The starting design is a 92-residue minibinder that lays its first strand alongside a strand of L-rhamnose mutarotase from Actinomycetes and rests its first and fourth helices on the face of the target's sheet. Every structure here is a model, and every verdict on binding is a prediction drawn from that modeled interface rather than a measurement.

Target sequence: METVALHTRLKPGQEEAYEAAHARIPDDLDAALRAAGVRSWRIWRSGLDLFHVVEVDDYAAMMEKMHGHPADIPWQEKMDEFLDAPLDYDSGSSAAKFVWELP

Starting design: KRTVRVYVVKDDDPEEGRRVLAHIILYVLPALDDDGALSDARRKVRDAIARGSSIDEIFRIAIEESKGHPALQEFFQYLFENYRERRRRRAQ

A model of the two together, with the target as the first chain:
């Protein structure tokens, strides 16, 4: 099992719409996430910043199963309306290249 | 451009887990620092890492220093509880 922390950010003005969409996610999306190994998914919002904690069997495998899934495609299109940046783990972000540096 | 960052804490590598959790704290603190209010928090966490402080101490600092940001504080509290639960299972 893995614990995954995510940081995403909302477009200005989308706070209420985002929360309303998550009040009850579609049943087919919920079932697909559970079948892909998601055990829990929690989201905290502070201003435009969203902090997620996902408990999942294997995050890379979950992403692969959800990619192109009929329940996920319309959901990701909806999320694209709210989020300032889409999920893109391959982008050349300098923070994504920041190697974990601990003493 | 803004990016999404993903940090994976694996159950089977506790030293990797410590490093990832400390990195989450160091990254997330500046995300809410619109007016520089959290720069001292970042310094305190970085100094604790340099001293070789336990992850428990690092979380305690992060939770204390995020008092003006209830959602961030709850996020850190949940991550810390999750880490402690995993550590307890491994010690069994």
């Amino acid at each position: 099992m893995e614990t995954v922390a995510l940081h995403t950010r909302l477009k200005p003005g989308q706070e209420e719409a985002y929360e309303a969409a998550h009040a009850r996610i579609p049943d087919d999306l919920d079932a697909a996430l559970r079948a892909a190994g998601v055990r829990s998914w929690r989201i905290w919002r502070s201003g435009l910043d969203l902090f997620h904690v996902v408990e999942v069997d294997d995050y890379a495998a979950m992403m692969e199963k959800m990619h192109g899934h009929p329940a996920d495609i319309p959901w990701q299109e909806k999320m694209d309306e709210f989020l300032d940046a889409p999920l893109d783990y391959d982008s050349g972000s300098s923070a994504a290249k920041f190697v974990w540096e601990l003493p | 451009k803004r990016t999404v960052r993903v940090y994976v804490v694996k159950d089977d590598d506790p030293e990797e887990g410590r490093r990832v959790l400390a990195h989450i704290i160091l990254y997330v603190l500046p995300a809410l620092d619109d007016d520089g209010a959290l720069s001292d928090a970042r310094r305190k966490v970085r100094d604790a890492i340099a001293r070789g402080s336990s992850i428990d101490e690092i979380f305690r600092i992060a939770i204390e220093e995020s008092k003006g940001h209830p959602a961030l504080q709850e996020f850190f509290q949940y991550l810390f509880e999750n880490y402690r639960e995993r550590r307890r299972r491994r010690a069994q």

Binder Arg5, Tyr7 and Val9 make backbone hydrogen bonds to target His7, Ala5 and Thr3, respectively. The first helix lies over target Ala5, His7 and Phe51, while the fourth covers target Trp44, Phe51 and Val53 and reaches the polar Arg42, Glu55 and Thr3. All mutations are in the binder, and each design is built on the current lead, initially this one.

Phe75→Ile gives a poorer predicted binder. The phenyl ring sits in the fourth helix against target Trp44, Phe51 and Val53, and with isoleucine the model finds no reliable placement. A smaller, branched side chain probably cannot cover this broad hydrophobic patch.

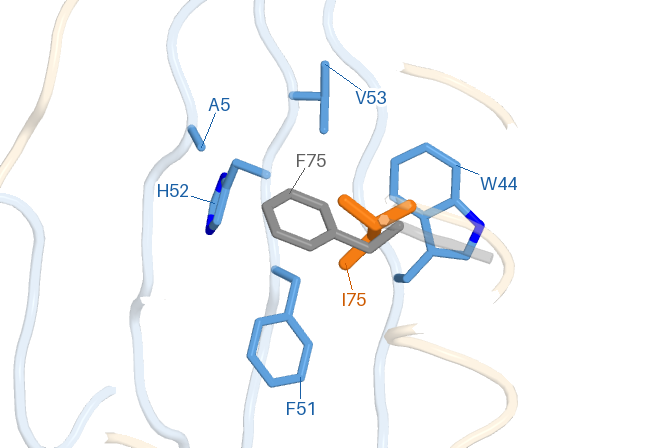
Phe75→Ile near target Trp44, Phe51 and Val53, with the old side chain gray, the new one orange and the target's residues blue. Only one of the repeated predictions is pictured each time, with dashes for its possible hydrogen bonds; the text follows the consensus of the predictions, so the two can differ.

Asn82→Asp ranks about level with the lead and is not kept. Farther along the same helix, asparagine hydrogen-bonds to target Thr3 and Glu55. Aspartate holds on to Thr3 but loses the bond to Glu55 and puts a like charge beside it. The binder shifts, bringing its Ala71 against target Arg45, which may offset the cost.

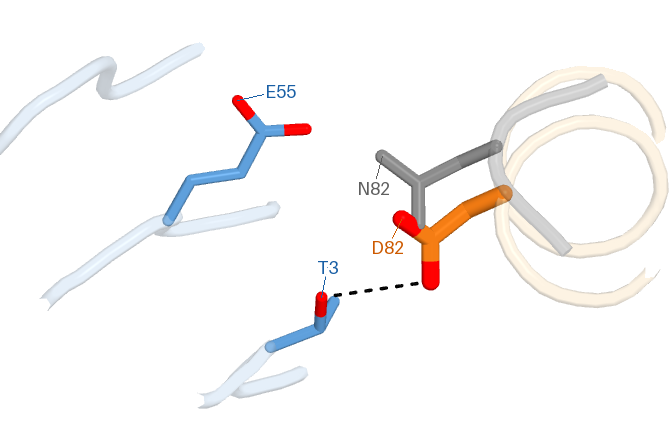
Asn82→Asp beside target Thr3 and Glu55.

With Lys10→Arg, predicted binding is weaker. This lysine, at the end of the pairing strand, forms a salt bridge with target Glu2. Arginine preserves the charge, yet the complex becomes uncertain, and the contacts do not say why.

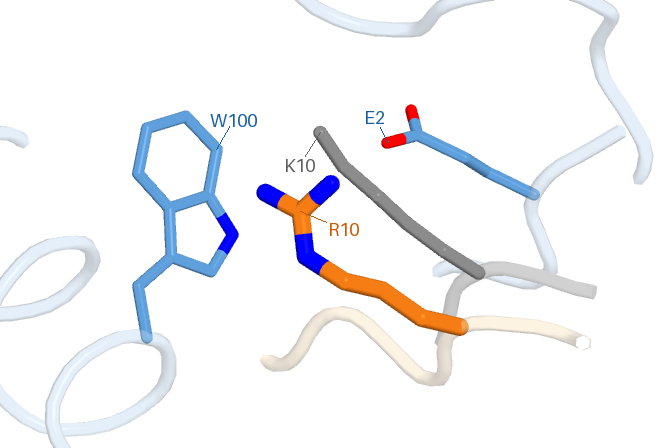
Lys10→Arg with target Glu2 and Trp100.

Phe75→Glu ranks lower and has no dependable pose. It would put a carboxylate where the ring meets target Trp44, Phe51 and Val53. Together with the isoleucine result, this suggests the site needs aromatic size as well as hydrophobicity.

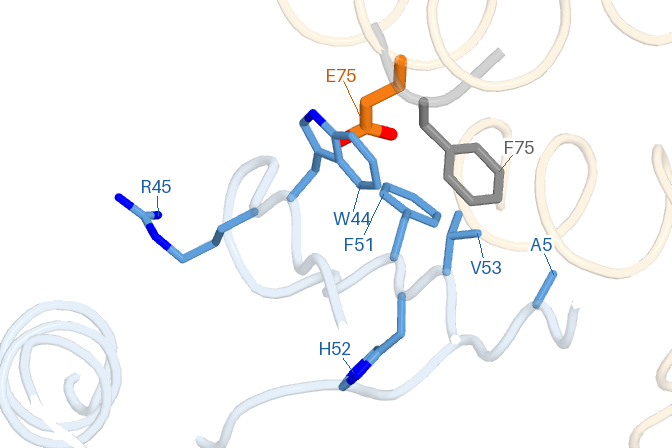
Phe75→Glu laid onto the earlier pose, near target Trp44, Phe51 and Val53.

Combining Thr3→Gly, Val20→Thr, His23→Ala and Tyr78→Glu makes a poorer predicted binder. Binder Thr3 and Val20 have no consistent target contact, and His23 touches target Phe98. Tyr78 does more, lying on target Arg42, Trp44 and Val53 and hydrogen-bonding to Arg42 and Glu55. Its loss is a plausible reason the docking becomes unreliable, though the mutations cannot be separated.

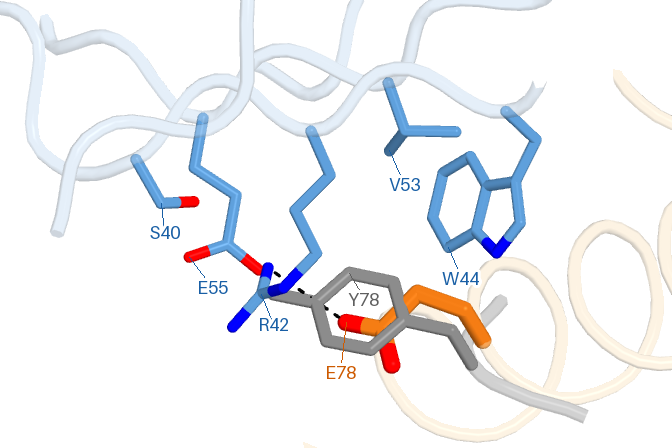
Tyr78→Glu among target Arg42, Trp44, Val53 and Glu55.

Glu74→Arg also ranks lower. In the lead, this fourth-helix glutamate accepts a hydrogen bond from target Trp44. Arginine cannot take over as acceptor, which may explain why no convincing complex emerges.

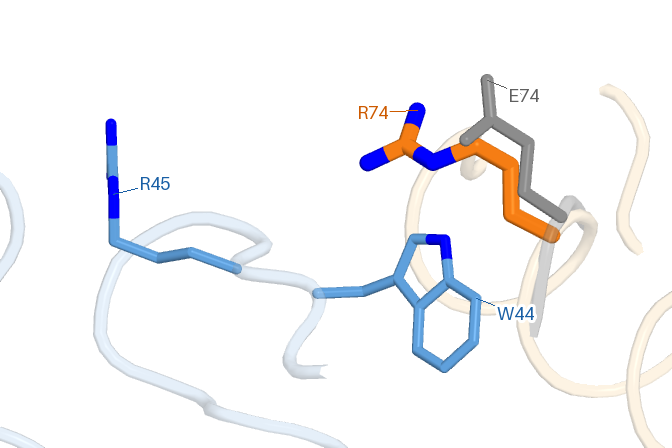
Glu74→Arg laid onto the earlier pose, beside target Trp44 and Arg45.

Predicted binding weakens with Val9→Ser. Valine pairs with target Thr3 through the backbone and rests its side chain against it. Serine could make the same backbone bond, but it offers less surface and favors strands less, either of which might leave the pose as uncertain as it is.

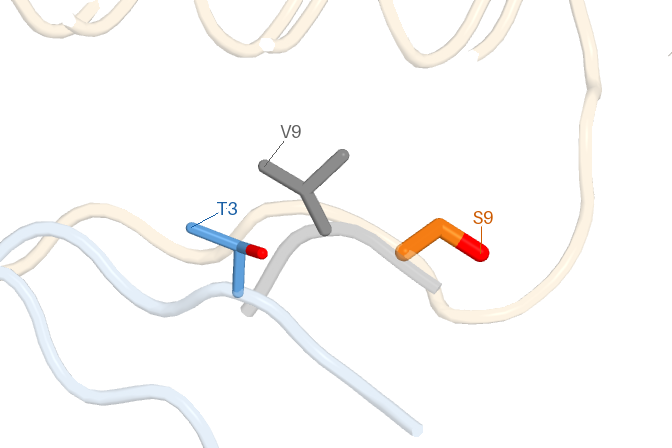
Val9→Ser next to target Thr3.

The design carrying Arg2→Gln, Val6→Gly, Tyr7→Ser and Ala71→Lys ranks lower. Arg2 lies against the like-charged target Arg9, Val6 contacts target Leu6 and Tyr59, Tyr7 pairs with target Ala5, and Ala71 grazes target Trp44 through Ser46. The variant cannot be placed with confidence, perhaps because glycine and serine side by side loosen the pairing strand.

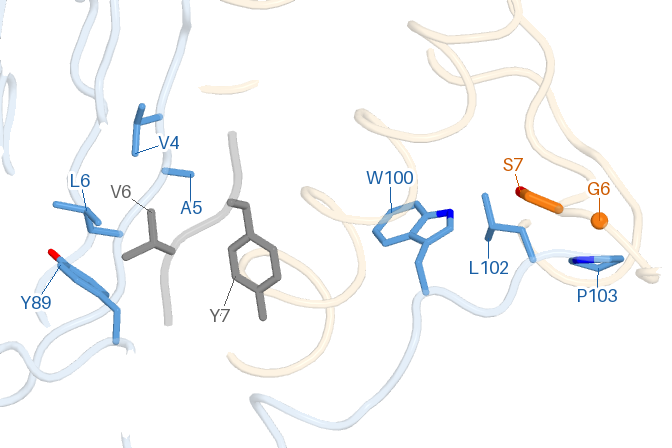
Val6→Gly and Tyr7→Ser laid onto the earlier pose, near target Val4, Ala5 and Leu6.

Leu72→Phe is a poorer predicted binder. Leucine meets target Phe51 from the fourth helix, and the replacement yields no trustworthy pose. A rigid ring may crowd a spot already shared with binder Val28, Leu32 and Phe75.

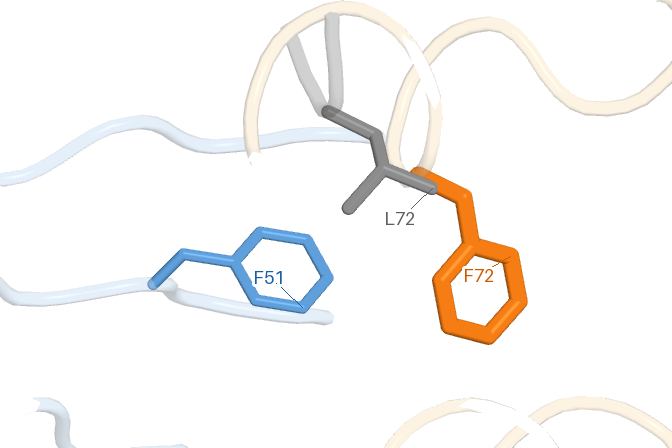
Leu72→Phe beside target Phe51.

Ala31→Val ranks higher and becomes the current lead. Alanine in the first helix only brushes target His7 and Asp49, whereas valine sits against His7, and the binder shifts its position. The added methyl groups seem to fill a small gap.

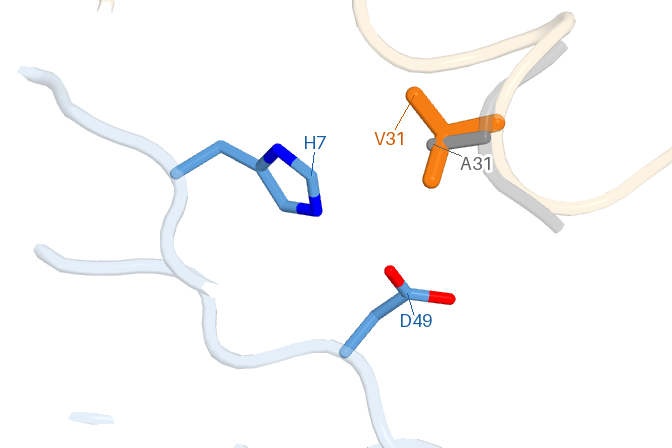
Ala31→Val with target His7 and Asp49.

Lys1→Met, Arg2→Asn, Val6→Phe and Glu74→Lys together make predicted binding much weaker. In the shifted lead, Lys1 forms a salt bridge with target Asp88, Arg2 touches target Ala85, Val6 meets target Tyr59, and Glu74 still bonds to target Trp44. No secure pose remains. Lysine, like arginine earlier, removes the acceptor at 74, but any of the mutations could contribute.

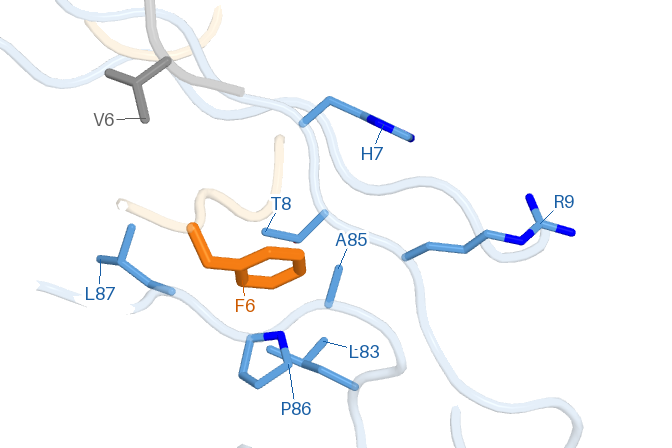
Val6→Phe laid onto the earlier pose, with target His7, Thr8, Arg9 and Leu87.

Arg2→Ile, Tyr7→Leu, Ala22→Lys and Arg46→Gln yield a poorer predicted binder, again without a settled pose. Beforehand, Arg2 touches target Ala85, Tyr7 pairs with target Ala5, Ala22 only skims target Trp100, and Arg46 has no lasting contact. These contacts point to no clear cause.

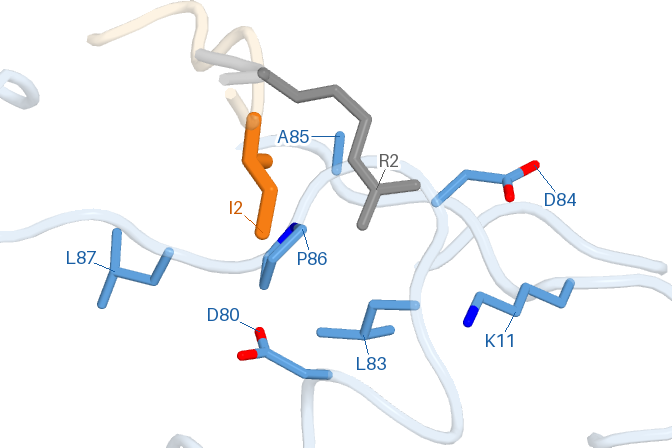
Arg2→Ile laid onto the earlier pose, near target Asp84, Ala85 and Pro86.

A design with Lys1→Glu, Ile24→Phe, Glu74→Thr and Phe75→Ile ranks far lower. It reverses the charge facing target Asp88, adds bulk over target Ala5, shortens the partner of target Trp44, and removes the ring from the hydrophobic patch. The model cannot dock it reliably. Phe75→Ile already ranked lower alone, but its share here is unknown.

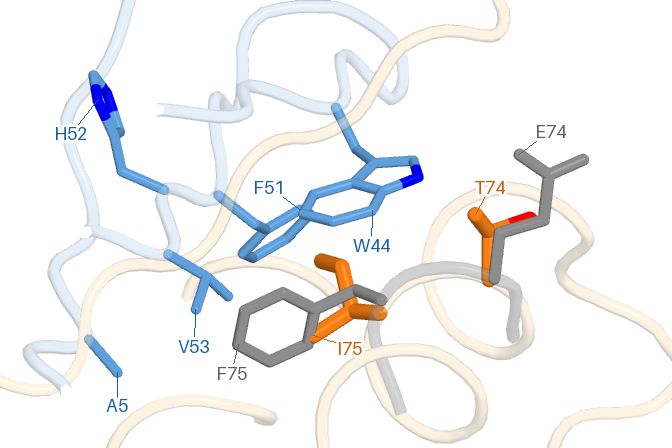
Phe75→Ile and Glu74→Thr laid onto the earlier pose, near target Trp44, Phe51 and Val53.

With Val28→Phe, predicted binding is much stronger, and this design takes over as lead. From the first helix, valine reaches only target Phe51; phenylalanine keeps that contact and extends to target Ala5, Leu6 and His7. Binder Asp11 also gains a backbone hydrogen bond to target Met1, lengthening the strand pairing. The ring appears to fill space that valine left empty over the sheet.

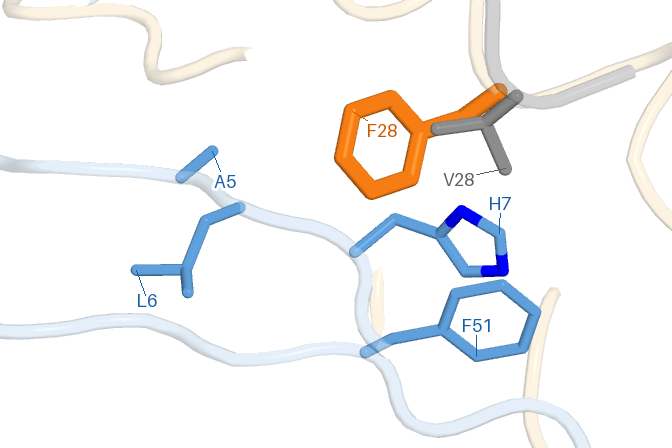
Val28→Phe among target Ala5, Leu6, His7 and Phe51.

Val6→Leu, Lys10→His, Val31→Trp and Ala71→Tyr produce a far poorer predicted binder. In the lead, Val6 touches target Tyr59 and Ala95, Lys10 touches target Glu2, Val31 fits against target His7, Asp49 and Phe51, and Ala71 meets target Ser46. Adding bulk at several occupied sites may overfill the interface, though with no credible pose this is conjecture.

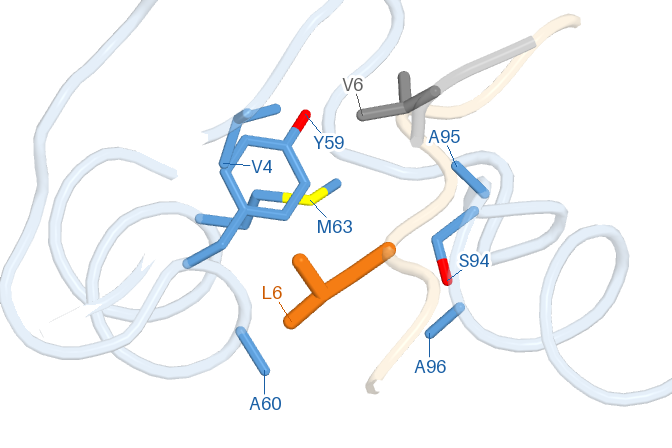
Val6→Leu laid onto the earlier pose, near target Val4, Tyr59 and Ala95.

Tyr7→Phe leaves the ranking essentially unchanged, so the lead stays. The backbone bond to target Ala5 persists, and the ring now rests on that residue too. The hydroxyl appears dispensable.

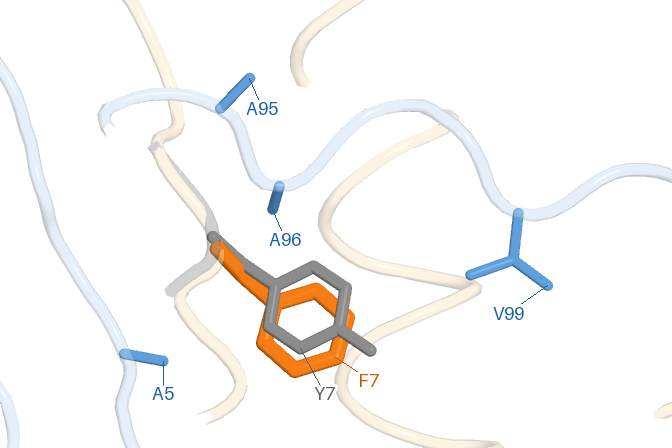
Tyr7→Phe with target Ala5, Ala95, Ala96 and Val99.

Glu16→Tyr ranks far lower. Neither side chain at this first-helix position keeps a steady contact with the target, so the interface does not explain the drop. An effect on the binder's own fold is possible.

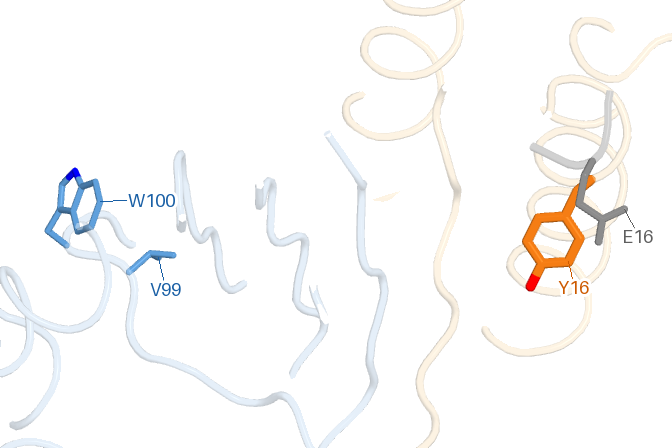
Glu16→Tyr with target Val99 and Trp100.

Tyr7→Phe, Asp34→Pro, Asn82→Ile and Glu85→Arg together give a better predicted binder, and all are kept. Phe7 again rests on target Ala5, and loop position 34 remains without a steady contact. Ile82 trades hydrogen bonds for packing against target Thr3 and Glu55, while Arg85 forms a salt bridge with Glu55 where glutamate had no regular partner.

Elsewhere, binder Arg5, Val6 and Val9 regain strand contacts, while Phe28 loses target Ala5, Leu72 loses target Phe51, and Tyr78 loses its bond to target Glu55. Tyr7→Phe was neutral alone, so the new charge pairing is an attractive explanation, but nothing isolates it.

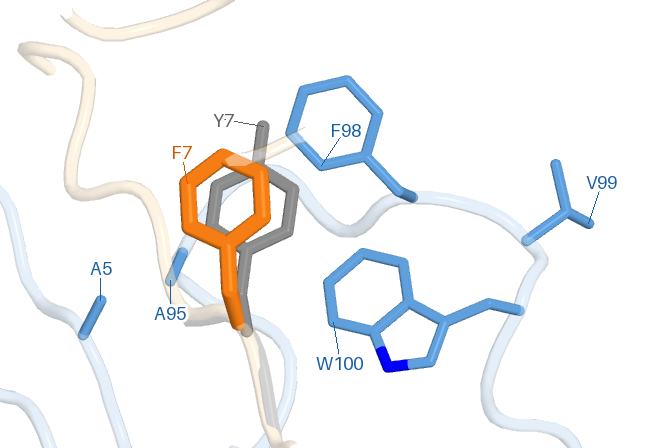
Tyr7→Phe with target Ala5, Ala95, Phe98, Val99 and Trp100.

This design is the best of the run, ranking far above the start with a confidently modeled interface. It carries Tyr7→Phe, Val28→Phe, Ala31→Val, Asp34→Pro, Asn82→Ile and Glu85→Arg.

Final design: KRTVRVFVVKDDDPEEGRRVLAHIILYFLPVLDPDGALSDARRKVRDAIARGSSIDEIFRIAIEESKGHPALQEFFQYLFEIYRRRRRRRAQ

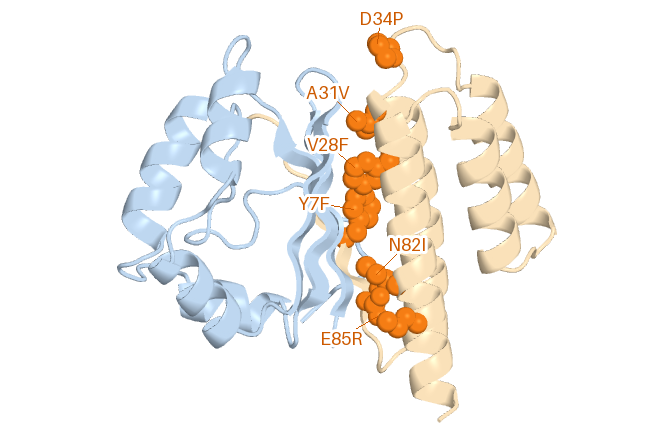
The final complex, target pale blue and binder pale orange, with side chains that differ from the start as orange spheres.

For this target, the predictions favor a binder strand that pairs along target Met1 to His7, with valine at binder position 9, lysine at 10 and either tyrosine or phenylalanine at 7. Over the sheet, they favor phenylalanine at 28 and valine at 31 against target His7 and Phe51, and phenylalanine at 75 on target Trp44, Phe51 and Val53. At the edge of that patch, glutamate at 74 supplies an acceptor for target Trp44. Tyr78, and Ile82 with Arg85 near target Glu55, belong to the best design but have support only from combined mutations.

The predictions argue against a smaller or charged residue at 75, a positive charge at 74, serine at 9, arginine at 10, phenylalanine at 72 and tyrosine at 16. Added hydrophobic bulk is favored where the first helix appears to leave room over the sheet, and is no general recipe for the rest of the interface.